Student: This site on a PemK-like protein sets a hydrophobic patch beside a run of arginines, with an aspartate and a lysine nearby. How does a binder cover the greasy part while accommodating both kinds of charge? The starting design is a nanobody, numbered sequentially along its chain rather than by an antibody scheme.

Target: MTLSPGQIVLVDWRDALPKEPNRRRPAIVVEDADLFDPAYPNVILVPLTDDPGLAIPDLCVDIQPSAENGCSKPCFALAHHVTTTSKHRITVTGSHVSASQLSQIRHRIALAIGLD

Starting nanobody: EVQLVESGGGLVQPGGSLRLSCAASGGTDDNNDVGWFRQAPGKEREFVAAIYVSKGSTAYADSVKGRFTISADNSKNTAYLQMNSLKPEDTAVYYCAKAYDSLFADWGQGTLVTVSS

The predicted pose of the binder on its target:
């Protein structure tokens, strides 16, 4: 599985709850690809949501719809929800955020963890 | 991996009708939320309609409201776009995609609709 920074992936966050609908959620790959062997089992992600109730203005990046990102309406990259998950939980998409958006997301991760 | 295939495009006169189909294959995804987009020559891809089966709701672009109807037959893993009262400005390649929240992915390859006299 080849992943690139800024790529949007679909993540199965579901715990083993037998009666919930099985639905994957979008997230953005934010790790520095040069630091990780492609065989490393986990990936660093930021969730992408359309729920404004989860957005903290100084800690999220607004993602406006584009052909490259595949969003139908404004979405939010939740940098303060940066996490890691196993690659077996993810499905790649052909969608990407821009290099500028990726840079903004990485800056908000730094802010959220007390850098700068 | 889920594959979406559009069908039902063709040449039709103004005022005519077409029904597009979006059939899913290859996947075990229980996501039945589907959207239709279109792209006319020299223009950007634009939203047409979506059905959110899990929420029981639909959405339409203003330019197609009242003329187009989106539906789904979950037993066939197929979504449909019924296009009535077609106009020359509806001429485009029509694409379907799966919806994951507001992100559309797993795009089909498109079906051409031409509306001309």
């Amino acid at each position: 599985m080849t992943l690139s920074p800024g790529q949007i992936v679909l993540v199965d966050w579901r715990d083993a709850l037998p009666k919930e609908p099985n639905r994957r959620r979008p997230a953005i790959v934010v790790e520095d690809a040069d630091l990780f062997d492609p065989a490393y089992p986990n990936v660093i992600l930021v969730p992408l949501t359309d729920d404004p109730g989860l957005a903290i203005p100084d800690l999220c990046v607004d993602i406006q719809p584009s052909a490259e990102n595949g969003c139908s309406k404004p979405c939010f990259a939740l940098a303060h929800h940066v996490t890691t998950t196993s690659k077996h939980r993810i499905t790649v998409t052909g969608s990407h955020v821009s290099a500028s958006q990726l840079s903004q997301i990485r800056h908000r991760i730094a802010l959220a963890i007390g850098l700068d | 991996e889920v594959q979406l295939v559009e069908s039902g495009g063709g040449l039709v006169q103004p005022g005519g009708s077409l029904r597009l189909s979006c059939a899913a294959s290859g996947g075990t995804d229980d996501n039945n939320d589907v959207g239709w987009f279109r792209q006319a020559p020299g223009k950007e891809r634009e939203f047409v309609a979506a059905i959110y089966v899990s929420k029981g709701s639909t959405a339409y672009a203003d330019s197609v409201k009242g003329r187009f109807t989106i539906s789904a037959d979950n037993s066939k893993n197929t979504a449909y776009l019924q296009m009535n009262s077609l106009k020359p400005e509806d001429t485009a390649v029509y694409y379907c995609a799966k919806a994951y929240d507001s992100l559309f992915a797993d795009w089909g390859q498109g079906t051409l609709v031409t509306v001309s006299s």

Tutor: All structures and binding outcomes here are computed predictions, not assay measurements. The nanobody's CDR3 loop, from Tyr100 to Ala105, covers the target's Ile8, Leu10 and Pro26 and makes backbone hydrogen bonds with its Gly70 and Ser72. CDR1 and CDR2 meet target Arg23. Each mutant is made from the current lead, initially this design.

Student: In the model, do Y100Q and L103I together tighten or loosen the complex?

Tutor: They loosen the modelled complex greatly. In the current lead, Tyr100 rests on target Leu10, and Leu103 on target Ile8 and Pro26. The mutant has no reliable placement. Losing the ring or moving the side-chain branch could spoil that packing, but the two effects can't be separated.

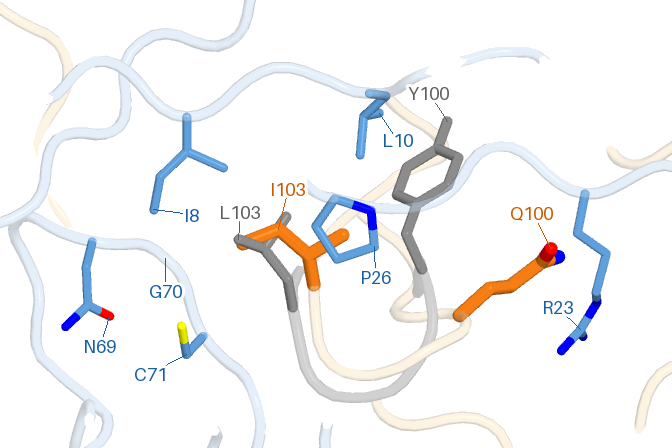
Y100Q and L103I are shown with old side chains in gray, new ones in orange, and target residues, including Ile8, Leu10 and Pro26, in blue. The close-ups each come from a single predicted structure, whose polar contacts are dashed; the description keeps to bonds found in a majority of the models.

Student: Assess whether L103Y damages predicted binding.

Tutor: It doesn't; predicted binding is stable. The tyrosine keeps leucine's contacts, reaches the target's Leu10, Asn69 and Gly70, and hydrogen-bonds to its Thr93 and Ser95. There seems to be room for a ring, but the added contacts bring no clear advantage, so the binder keeps Leu103.

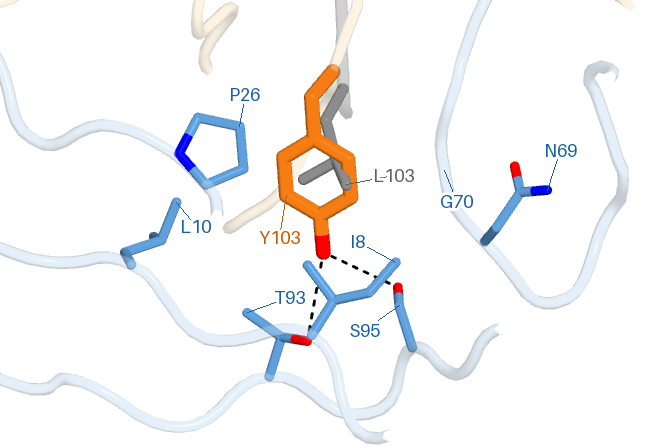
L103Y is shown with target Ile8, Leu10, Pro26, Thr93 and Ser95.

Student: Is A105K a gain or a loss for binding?

Tutor: A large predicted loss. Binder Ala105 sits against target Thr93, and with lysine no convincing complex emerges. A long, charged chain may not fit where a methyl group does.

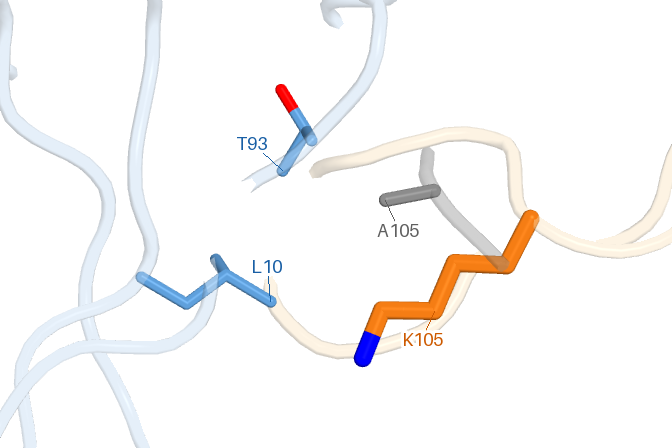
A105K is shown with target Leu10 and Thr93.

Student: Claim: the D101L, S102G mutant is predicted to bind better than the current lead. Agree or disagree?

Tutor: Disagree; it's predicted to be about equal. Binder Asp101 forms a salt bridge with target Arg25 but lies near the like-charged target Asp50. Leucine instead packs against target Arg25 and Pro26. Glycine loses serine's contacts with target Asp50 and Lys73 but keeps the backbone bonds to target Ser72, while binder Asp29 now touches target Arg23. Gains and losses may cancel, and neither edit is kept.

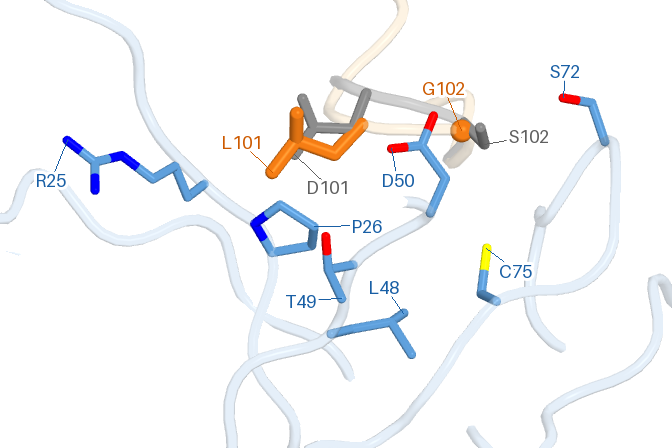
D101L and S102G are shown with target Arg25, Pro26, Asp50 and Ser72.

Student: Does D30T strengthen binding?

Tutor: No, computed binding stays about the same, so the edit is dropped. In CDR1, threonine hydrogen-bonds to the backbone of target Asn22 as aspartate does, suggesting that this contact needs no charge. Binder Ser54 loses its bond to target Arg23 at no evident cost.

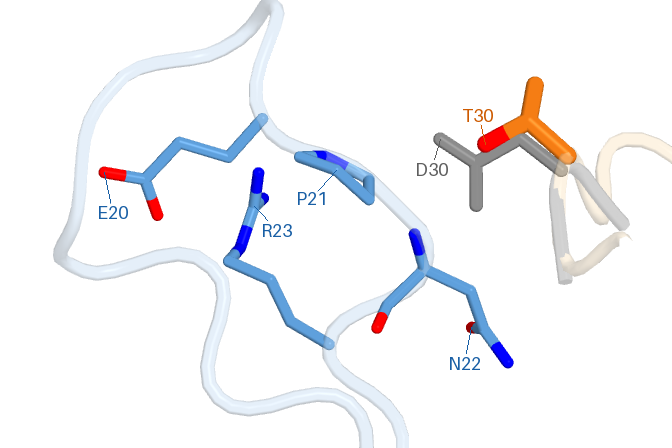
D30T is shown with target Asn22 and Arg23.

Student: Does Y100P tighten or loosen the modelled complex?

Tutor: It loosens the modelled complex severely, leaving no dependable arrangement. Proline removes the ring that lies on target Leu10 and also constrains the CDR3 backbone. Either could be responsible.

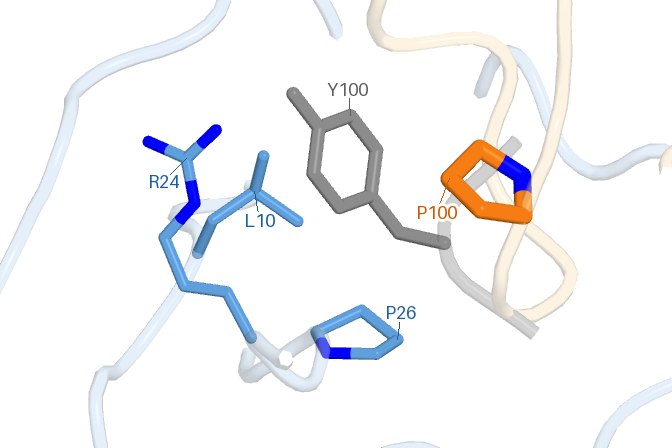
Y100P is shown with target Leu10, Arg24 and Pro26.

Student: Assess whether D33Y damages binding.

Tutor: It does; predicted binding suffers badly. Asp33 in CDR1 forms a salt bridge with target Arg23, and the mutant can't be placed with confidence. Tyrosine both removes a negative charge and adds bulk, so the lost bridge is only one possible cause.

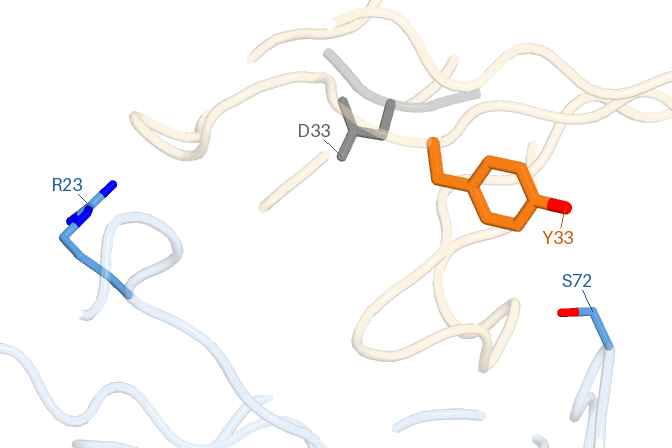
D33Y is shown with target Arg23 and Ser72.

Student: Is Y100D a gain or a loss, in your view?

Tutor: A loss, by the prediction, with the binder's position left uncertain. An acid might seem suited to a site rich in arginine, but binder Tyr100 contacts target Leu10, and a small charged group is probably poor cover for that hydrocarbon.

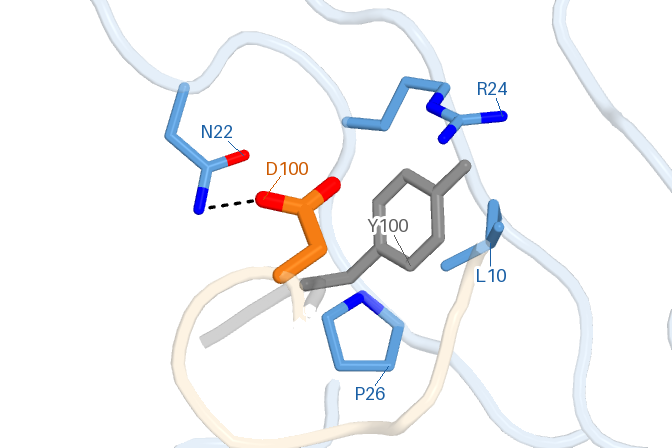
Y100D is shown with target Leu10, Arg24 and Pro26.

Student: Claim: S102D with F104K beats the current lead in the model. Agree or disagree?

Tutor: Disagree; it's predicted to bind far worse, without a credible binding geometry. Binder Ser102 hydrogen-bonds to target Asp50, which could repel an aspartate. Binder Phe104 lies against target Ser72, and lysine lacks its flat packing face. Neither edit can be blamed alone.

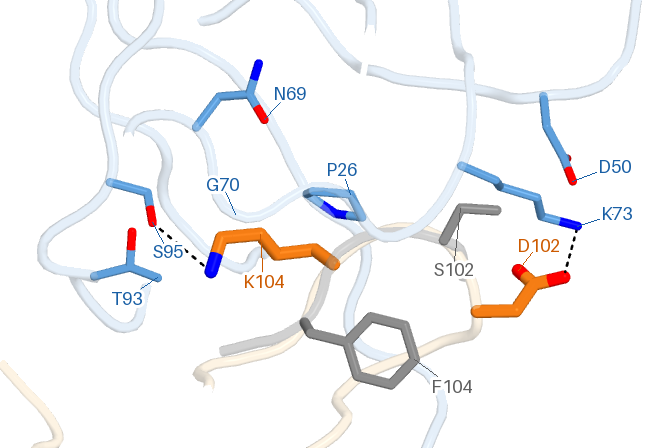
S102D and F104K are shown with target Asp50, Gly70 and Lys73.

Student: Does L103S strengthen binding?

Tutor: No, predicted binding gets much weaker, and the model finds no trustworthy fit. Serine is probably too small and polar to cover target Ile8 and Pro26, which both leucine and tyrosine can do.

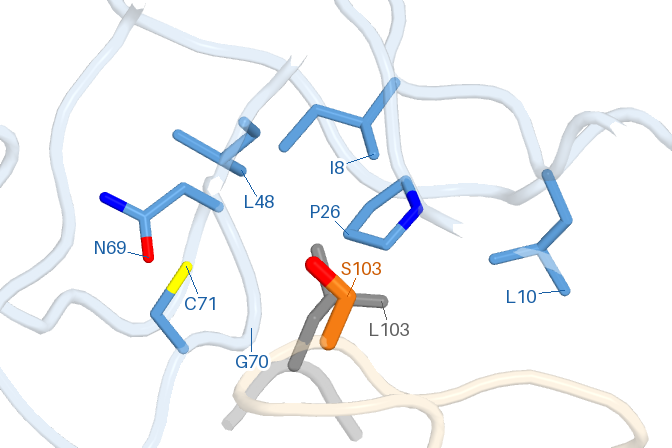
L103S is shown with target Ile8, Leu10 and Pro26.

Student: In the model, does D33E tighten or loosen the complex?

Tutor: Neither; the modelled complex holds about as well. Glutamate gives up the salt bridge to target Arg23 and approaches target Asp50, which now pairs with binder Lys55. Binder Asp101 gains packing against target Pro26, while binder Asp30 and Ser54 lose their hydrogen bonds. The edit isn't kept, but it suggests that the original bridge is dispensable, and that D33Y suffers from bulk or the missing charge.

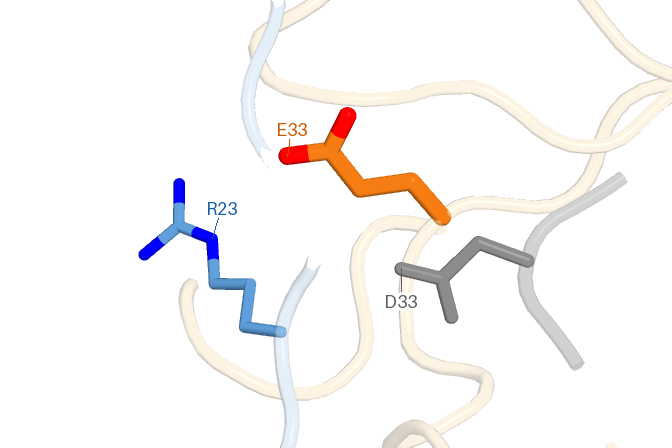
D33E is shown with target Arg23.

Student: Assess whether K55E with S102T damages binding.

Tutor: It doesn't; predicted binding improves, and this mutant becomes the current lead. Lys55 in CDR2 has no consistent partner, whereas glutamate forms a salt bridge with target Lys73, despite nearby target Asp50. Binder Thr102 loses serine's hydrogen bond to that aspartate, keeps the backbone bonds to target Ser72, and extends its packing to target Cys75.

The whole binder also shifts. Its Tyr52 meets target Ser72 and its Asp101 leans on target Arg25, while its Asp30, Asp33 and Ser54 lose their bonds to the target's Asn22 and Arg23. The charge pairing and the extra methyl may both help, but neither is isolated.

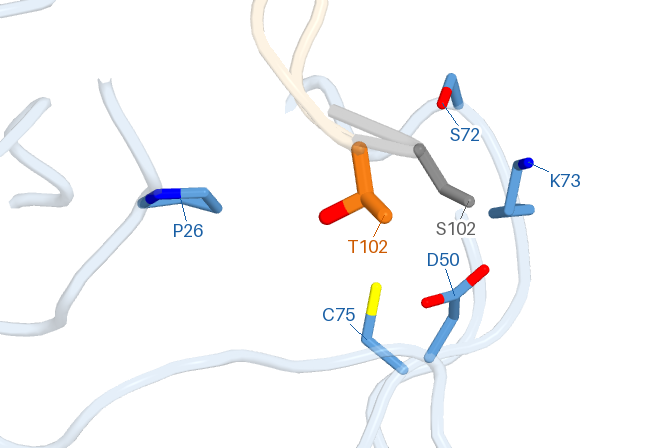
S102T is shown with target Asp50, Ser72, Lys73 and Cys75.

Student: Is D101E a gain or a loss?

Tutor: A large loss in the model, with no well-defined complex. Binder Asp101 fits against target Arg25 and Pro26. Glutamate has the same charge, so its extra length is the likely difficulty.

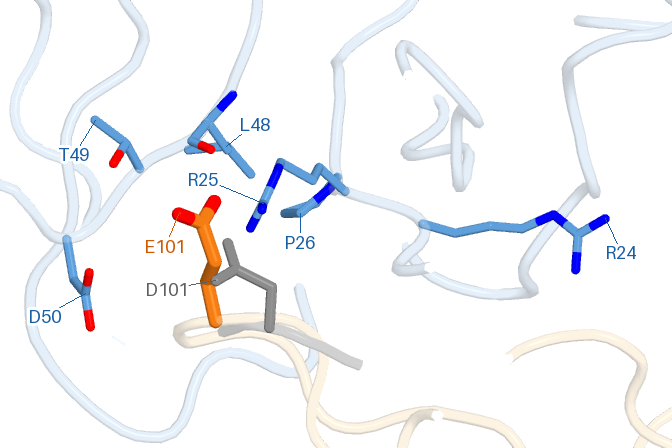
D101E is shown with target Arg25, Pro26 and Asp50.

Student: Claim: the F104Y mutant is predicted to bind better than the current lead. Agree or disagree?

Tutor: Agree, it's predicted to bind better, and it becomes the current lead. Tyrosine retains the backbone bond to target Gly70 and the packing against target Ser72, and also reaches target Cys71. Binder Tyr52 and Thr102 lose their packing against target Ser72 and Lys73, respectively. The new hydroxyl shows no hydrogen bond to the target, so any benefit may come from fit.

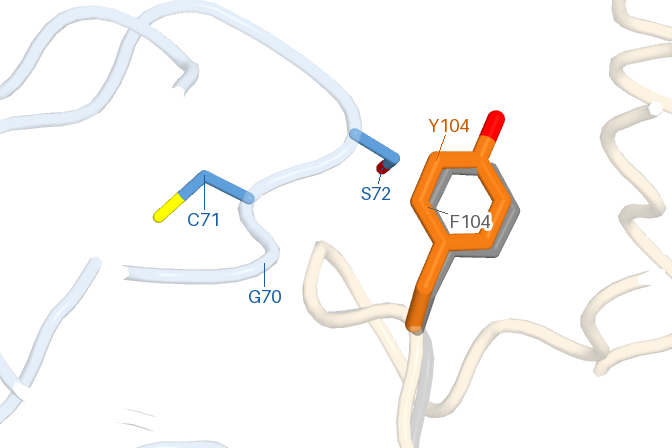
F104Y is shown with target Gly70, Cys71 and Ser72.

Student: With Tyr104 in the binder, does D101E strengthen binding?

Tutor: No, computed binding gets weaker. Glutamate still lies against target Arg25 and Pro26, but it loses the salt bridge that aspartate makes to that arginine here, and sits near target Asp50. Repulsion may outweigh the new contacts from binder Asp33 and Thr102 to target Lys73, and from binder Tyr100 to target Arg24.

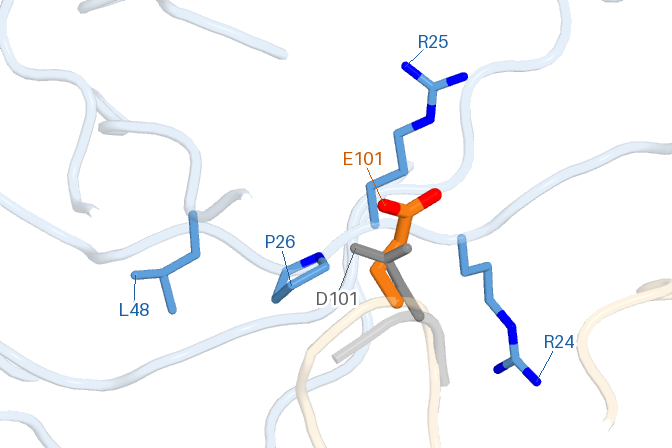
D101E is shown with target Arg24, Arg25, Pro26 and Leu48.

Student: Does D101E combined with A105N tighten or loosen the modelled complex?

Tutor: It loosens the modelled complex greatly, and the binder's placement becomes unreliable. In the current lead, Ala105 touches target Leu10, which may suit a larger, polar asparagine poorly. D101E alone costs less in this background, so A105N probably adds to the damage.

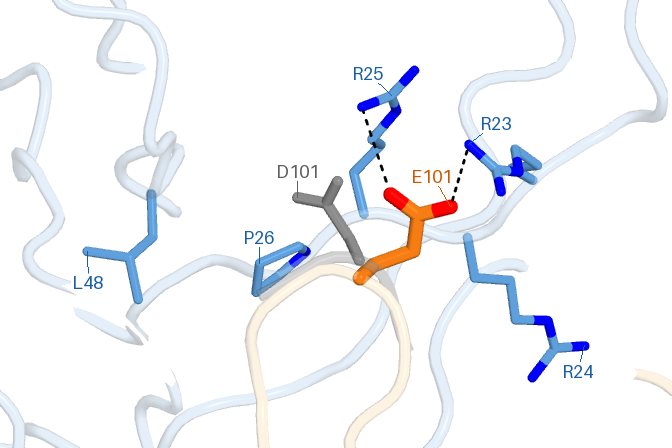
D101E is shown with target Arg23, Arg24, Arg25 and Pro26.

Student: Assess whether D29E damages binding.

Tutor: It doesn't; predicted binding improves, making this the current lead. Asp29 in CDR1 only grazes target Asn22. Glutamate lies along target Arg23, forms salt bridges with it and target Arg24, and hydrogen-bonds to the latter's backbone. Binder Asp30 also gains a backbone hydrogen bond to target Arg23. The extra methylene apparently brings the charge within reach of the arginines.

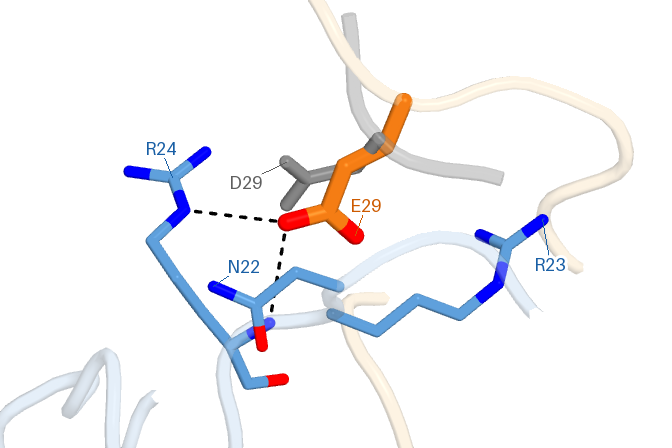
D29E is shown with target Asn22, Arg23 and Arg24.

Student: Is the reversal Y104F a gain or a loss?

Tutor: Seemingly neither; the prediction is a wash. Phenylalanine loses the contact with target Cys71 but keeps those with target Gly70 and Ser72. Tyr104 stays in the binder, though its earlier advantage now looks uncertain or dependent on the background.

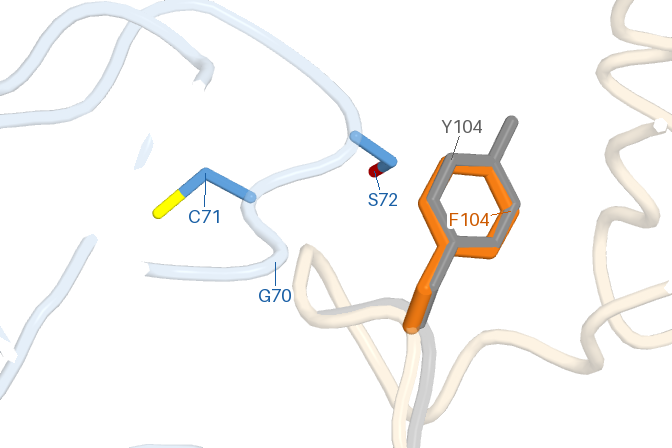
Y104F is shown with target Gly70, Cys71 and Ser72.

Student: Which design is best overall?

Tutor: The one carrying D29E, K55E, S102T and F104Y. It is predicted to bind far better than the start, with moderate confidence in the modelled interface.

Its sequence: EVQLVESGGGLVQPGGSLRLSCAASGGTEDNNDVGWFRQAPGKEREFVAAIYVSEGSTAYADSVKGRFTISADNSKNTAYLQMNSLKPEDTAVYYCAKAYDTLYADWGQGTLVTVSS

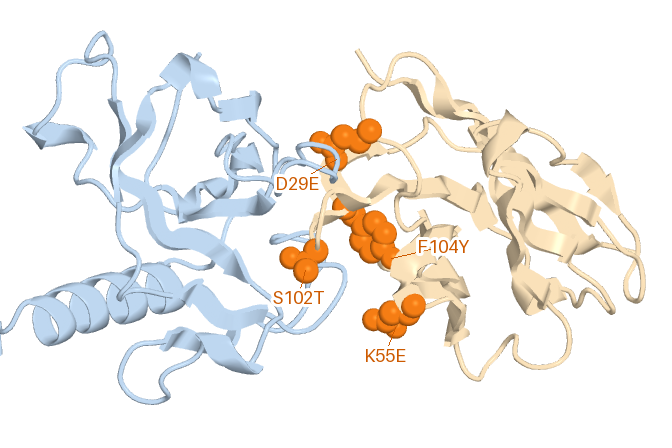
The whole final complex is shown with the target in pale blue, the binder in pale orange, and the side chains changed by D29E, K55E, S102T and F104Y as orange spheres.

Student: So what does this target want from a binder?

Tutor: The predictions favor a CDR3 whose backbone at positions 102 and 104 pairs with target Ser72 and Gly70, while large side chains cover the target's Ile8, Leu10 and Pro26. On the binder, that means tyrosine at 100, leucine or tyrosine at 103, an aromatic ring at 104 and a small alanine at 105. Around this core they favor acids that reach the target's positive charges: binder Glu29 for target Arg23 and Arg24, and binder Glu55, supported only together with Thr102, for target Lys73.

They disfavor proline or aspartate at binder position 100, serine at 103, tyrosine at 33, larger polar residues at 105 and glutamate at 101. Acids need careful placement with target Asp50 so near the basic residues. The same step from aspartate to glutamate is predicted to help at binder position 29, change little at 33 and hurt at 101, so a side chain's length has to suit the distance to its partner.